Researcher: The target is the repressor LexA, with this sequence: MSRRQQQILEFIRESVQSRGFPPSIREIGEAVGLSSSSTVHSHLRSLETKGYLRRNPSKPRSIELLDGPKGSRVRMVELPVGDPQLSEGPRKTISLPLELVGGNESFLFPVKENYRQESIVPGDLVIVNRTQSISEGDMVLAREGDAVTLRRYDNGKTVSHGQPDDRILGRVVGVIRRLPNC

The starting minibinder is: MREVYVYLPRDGFAELIERREVPVGSDVEVRPGNARAVIPADRPGAILLMRDEDGNEYIAAVMPPRPR

In silico complex, binder last:
């Protein structure tokens, strides 16, 4: 969104808050220093396309501010990198929108191996949730001896010789890739 | 259909700056700022932490298909 378009949105918001109705095209132009109504219309069309407002061009003062998909605010959560019960290292976290992380008690695990069927490569991070229920075929992070690996859950029989729940660190609920690859 | 989201991280929250739907089975291209990435059609879901040429950071997500 351009600086001029931000100024227009702010003026519209202020006008609605202070007066209870939106500004006219002329008032917008005067407020942001645009002498051409066609330039103001062009900015308003761009903002409308982006979902910040809608309007009826045949009616004066018809601008309605939208929360829109492009105006929505989502709470961020910081997720630790590495199992928090085992981690004593640096306080490495990555912030993600809460809606992407599968709820409480998630952590990120750096992948060191290829998992071709899942298109997961070294350098990816998996989001591991400790509290979600696990069904057959779900991807899980599992400890097998000294190694921690990704596996498909096999209904309790074979994750590790009849004790799969004792070795499962959590359900994989997402995969993160950093771009460009650094 | 699969949902695609692009977020701009802020202090303490993310601003959703793009939302669209794409057909299942299509590669998904995201272009936040002047960055670009393609998520192959066969990837079940992905979260991308992206940086454009100006150093702006974005989070893009391609969700798996919604349950009924």
């Amino acid at each position: 969104m351009s600086r001029r378009q931000q100024q227009i949105l702010e003026f519209i918001r202020e006008s609605v808050q202070s007066r209870g109705f939106p500004p006219s095209i002329r008032e917008i132009g005067e407020a942001v220093g645009l002498s051409s109504s066609s330039t103001v219309h062009s900015h308003l069309r761009s903002l409308e396309t982006k979902g910040y407002l809608r309007r009826n061009p045949s009616k004066p003062r018809s601008i309605e501010l939208l929360d829109g998909p492009k105006g929505s605010r989502v709470r961020m959560v910081e997720l630790p990198v590495g199992d928090p019960q085992l981690s004593e290292g640096p306080r490495k976290t990555i912030s993600l929108p809460l809606e992407l992380v599968g709820g409480n008690e998630s952590f990120l695990f750096p992948v060191k191996e290829n998992y071709r069927q899942e298109s997961i490569v070294p350098g990816d991070l998996v989001i591991v949730n400790r509290t979600q229920s696990i069904s057959e075929g779900d991807m899980v992070l599992a400890r097998e001896g000294d190694a921690v690996t990704l596996r498909r859950y096999d209904n309790g029989k074979t994750v590790s010789h009849g004790q799969p729940d004792d070795r499962i660190l959590g359900r994989v609920v997402g995969v993160i890739r950093r771009l460009p690859n650094c | 259909m699969r949902e695609v989201y692009v977020y701009l991280p802020r202090d303490g929250f993310a601003e959703l700056i793009e939302r669209r739907e794409v057909p299942v089975g299509s590669d998904v291209e995201v272009r936040p700022g002047n960055a670009r990435a393609v998520i192959p059609a066969d990837r079940p879901g992905a979260i991308l932490l992206m940086r454009d040429e100006d150093g702006n950071e974005y989070i893009a997500a391609v969700m798996p298909p919604r349950p009924r």

Modeller: Every structure here, and every gain, loss or lack of effect, is computed rather than measured.

Researcher: After L to I at position 48, does the binder attach better?

Modeller: No, it is predicted to attach less well. Both side chains rest against target L179, so the contacts don't explain the loss.

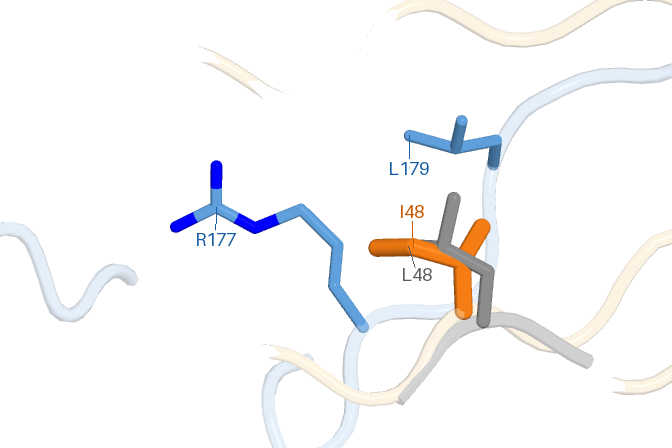
L to I at position 48 near target R177 and L179, with the old side chain gray, the new one orange and target residues blue. Here and below, any dashes link polar atoms that lie close in one sampled model; the description keeps to bonds found in a majority of the models.

Researcher: True or false: E to D at position 15 with L to D at position 16 costs some binding.

Modeller: True, predicted binding falls. In the binder's second strand, D15 gains a salt bridge to target R73, and D16 keeps the leucine's contacts with target S72. But the binder shifts, and its R51 loses a backbone hydrogen bond to target L179, which may outweigh the gains.

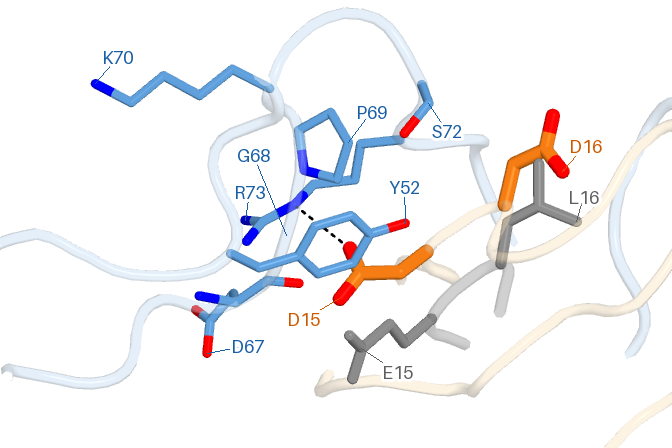
E to D at position 15 and L to D at position 16, near target K70, S72 and R73.

Researcher: True or false: with I to Y at position 17, the mutant no longer binds as well as the parent sequence.

Modeller: False, it is expected to bind about as well. Either residue only grazes target K70, and a new backbone bond from binder L16 to target G71 brings no clear benefit. The parent sequence stays.

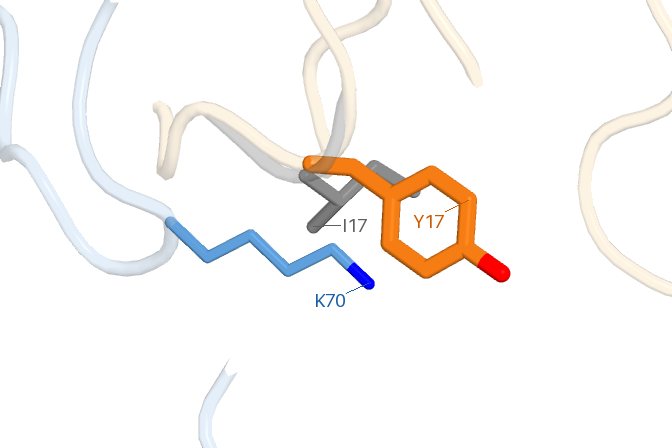
I to Y at position 17, beside target K70.

Researcher: Should A to L at position 14 and L to V at position 16 go into affinity maturation?

Modeller: No, they sharply undermine modelled binding. V16 keeps the contacts with target S72, while L14 extends its packing beyond target M76 to V74, L96 and P97. The extra bulk may displace the binder, which shifts and loses the bond from its R51 to target L179.

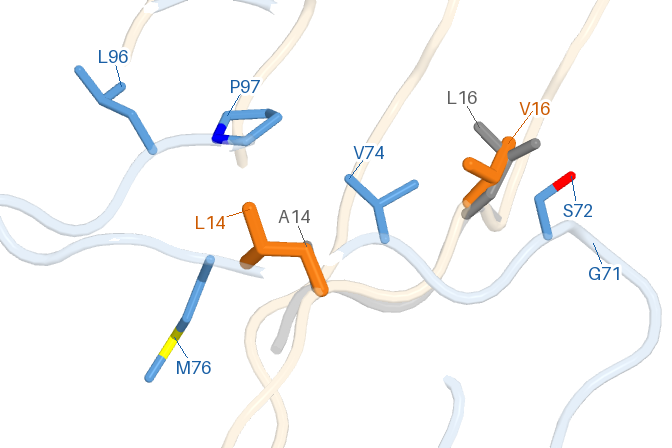
A to L at position 14 and L to V at position 16, near target S72, V74, M76, L96 and P97.

Researcher: Does F to E at position 13 with M to L at position 50 weaken or strengthen binding?

Modeller: It greatly weakens predicted binding. E13 lies against target R73 as the phenylalanine did and adds a salt bridge, while L50 still meets target L179. Binder R51 loses its backbone bond there, but this mutant can't separate the two changes.

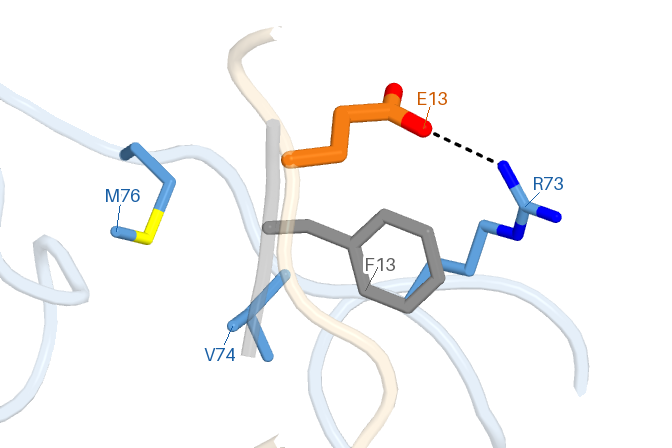
F to E at position 13, near target R73, V74 and M76.

Researcher: After E to S at position 53, does the binder attach better?

Modeller: Yes, it is predicted to, and this mutant becomes the parent sequence. Neither loop residue makes lasting contact with the target, so the effect seems indirect. Binder R36 gains a backbone bond to target C182, and binder R51 settles against target P180.

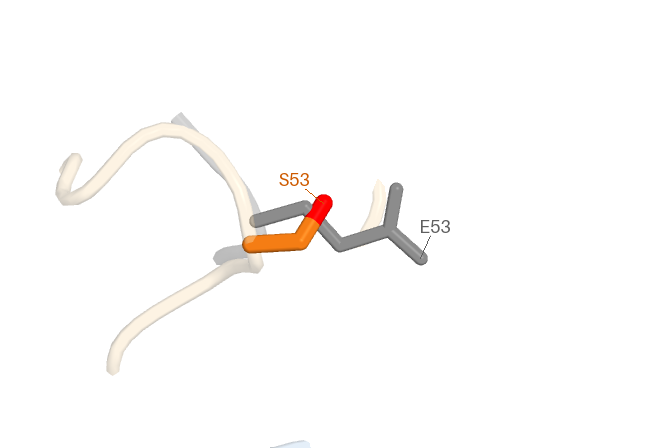
E to S at position 53, with no target residue close enough to draw.

Researcher: True or false: A to I at position 61 costs some binding.

Modeller: True, the computed loss is large. The alanine, in the binder's sixth strand, sits against target L100. Isoleucine may be too bulky there, though the mutant can't be placed reliably enough to tell.

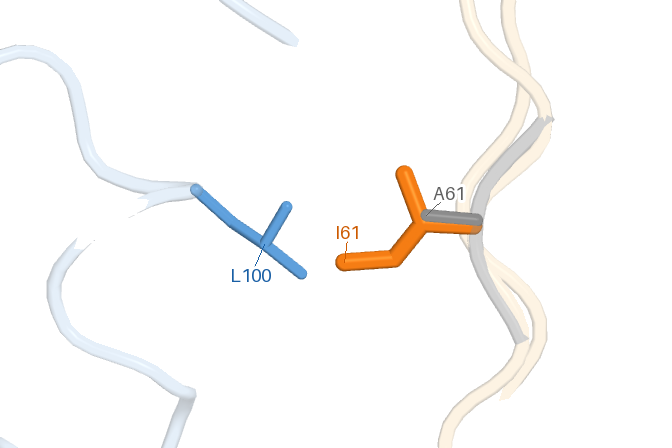
A to I at position 61, overlaid on the earlier pose beside target L100.

Researcher: True or false: with L to E at position 49, the mutant falls short of the parent sequence.

Modeller: True, it is expected to bind far less well. The leucine, in the fifth strand, touches target I176 and R178 and pairs with the backbone of R177 and L179. Glutamate forms a salt bridge to R178 but gives up I176 and R177, suggesting that charge can't replace hydrophobic packing here.

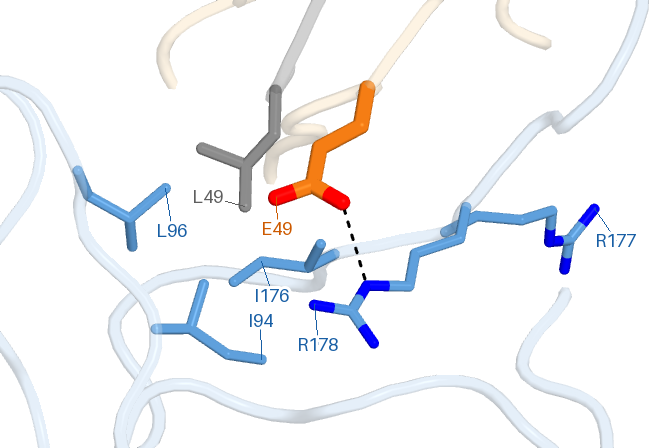
L to E at position 49, near target I176, R177 and R178.

Researcher: Should E to L at position 15 and L to K at position 48 be carried forward?

Modeller: No, modelled binding drops steeply. L15 gains contact with target R73, and K48 still leans on target L179. However, the binder moves, its A35 and R36 leave target C182, and its I47 loses a backbone bond to target R177.

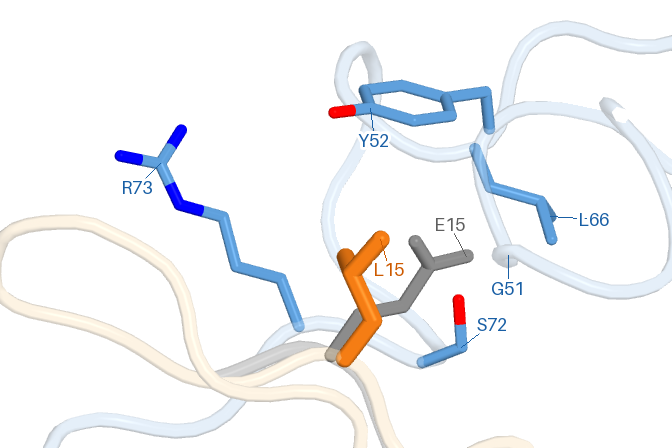
E to L at position 15, near target S72 and R73.

Researcher: Does L to M at position 49 with M to Q at position 50 weaken or strengthen binding?

Modeller: It weakens predicted binding severely. M49 trades packing against target R178 for I94, and Q50 moves from target C182 to L179 and P180. Binder R36 and R51 lose backbone bonds to target C182 and L179, respectively, plausibly loosening the hold on the target's tail.

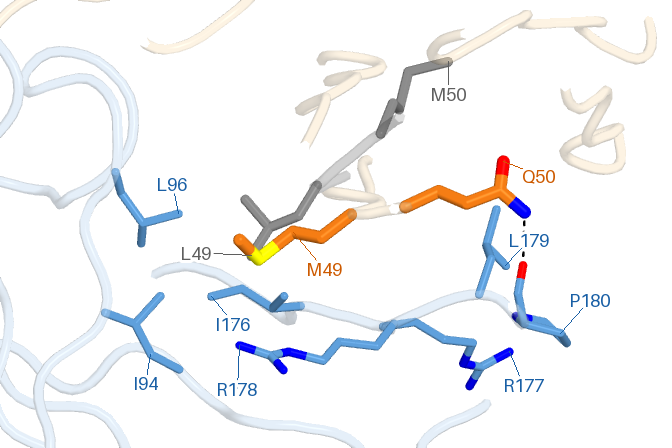
L to M at position 49 and M to Q at position 50, near target I94 and I176 through P180.

Researcher: After R to Q at position 20, does the binder attach better?

Modeller: No, it is predicted to attach about as before, so the parent sequence stays. Neither residue steadily touches the target. The binder shifts and its Y7 lets go of target E99, apparently at little net cost.

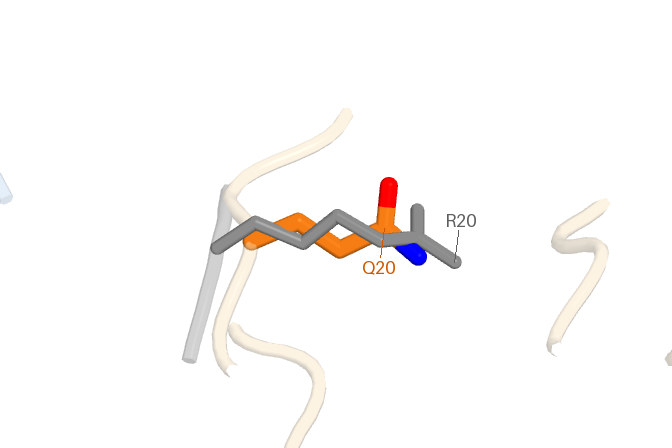
R to Q at position 20, with no target residue nearby.

Researcher: True or false: F to I at position 13 with I to V at position 17 costs some binding.

Modeller: True, computed binding declines. I13 still meets target R73, and position 17 has no stable contact either way. Binder R51 loses a backbone bond to target C182. A flat aromatic ring may suit the target's arginine better than a branched chain does.

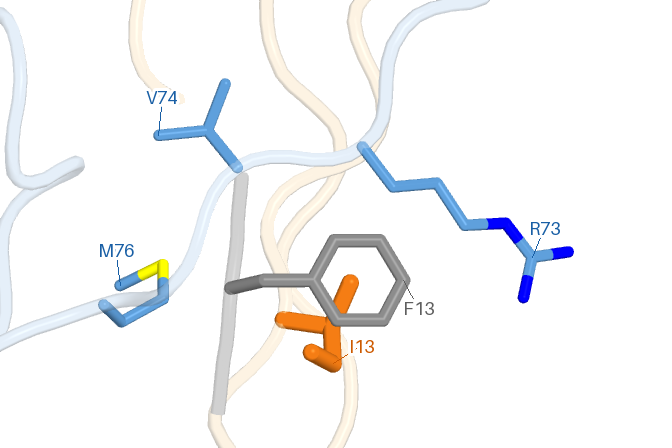
F to I at position 13, near target R73, V74 and M76.

Researcher: True or false: with only F to E at position 13, the mutant no longer matches the parent sequence.

Modeller: True, it is expected to bind far less well, despite keeping contact with target R73 and adding a salt bridge. This isolates the change and supports a preference for the ring, perhaps through a cation–pi interaction.

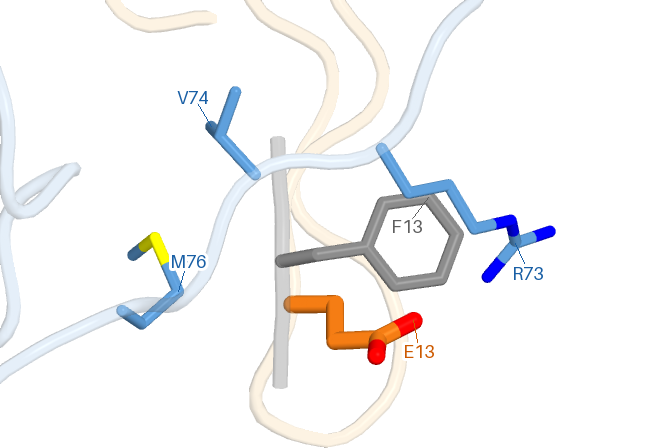
F to E at position 13, beside target R73, V74 and M76.

Researcher: Should L to V at position 49 go into affinity maturation?

Modeller: No, it lowers predicted binding. Valine preserves the backbone pairing and the contact with target R178 but no longer reaches I176, so leucine's length probably matters.

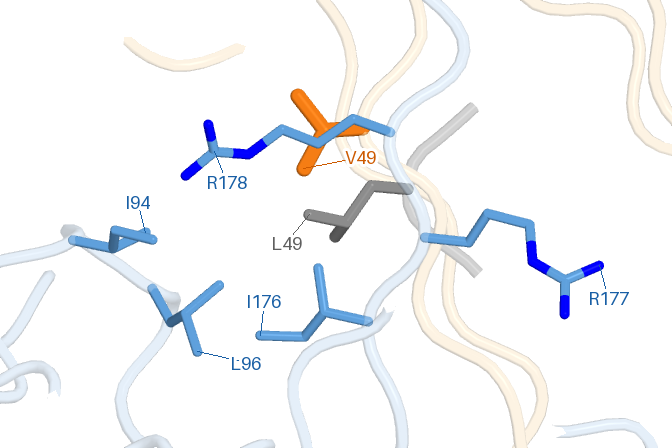
L to V at position 49, near target I176, R177 and R178.

Researcher: Does R to Q at position 20 with P to H at position 40 weaken or strengthen binding?

Modeller: It greatly strengthens modelled binding, and both changes are kept. Neither position holds the target before or after, but the binder shifts. Its R43 gains a salt bridge and a hydrogen bond with target E118, while exchanging one like-charged neighbour, target R177, for R152. Since Q20 alone is neutral, H40 probably drives the gain, by itself or with Q20.

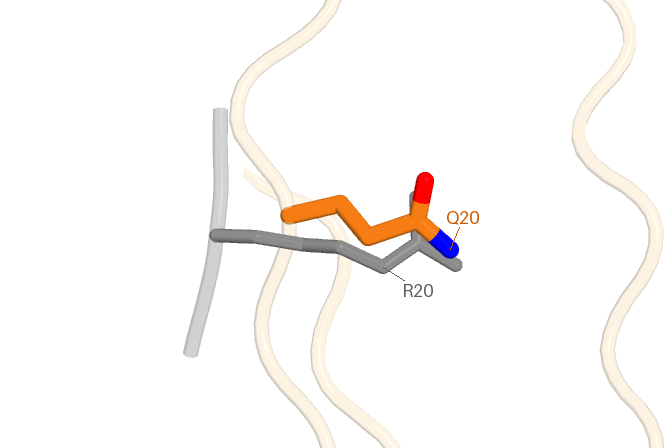
R to Q at position 20, with no target residue in range.

Researcher: Which design is best overall?

Modeller: The one carrying Q20, H40 and S53, predicted to bind far better than the start: MREVYVYLPRDGFAELIERQEVPVGSDVEVRPGNARAVIHADRPGAILLMRDSDGNEYIAAVMPPRPR

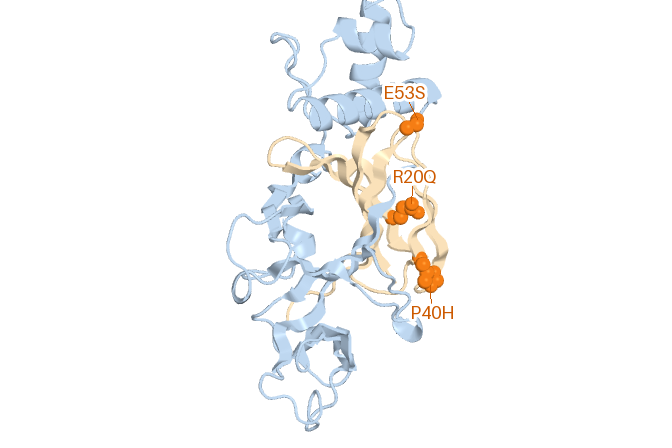
The final complex, with the target pale blue, the binder pale orange and the changed side chains as orange spheres.

Researcher: What does this target want from a binder?

Modeller: The predictions favor backbone pairing along two stretches. Binder G12, A14 and L16 pair with target M76, V74 and S72, while binder G45, I47, L49 and R51 follow target V175, R177 and L179. Binder R36 and R51 also hold target C182, and binder Y7 covers target V74, P97 and E99.

Among side chains, they favor an aromatic at binder position 13, leucines at 48 and 49, and a small residue at 61 and possibly 14. They disfavor crowding those small sites or trading F13 or L49 for a salt bridge. The predicted gains come from keeping that core and changing positions outside the contact surface, which appears to improve the fit around target E118 and the tail.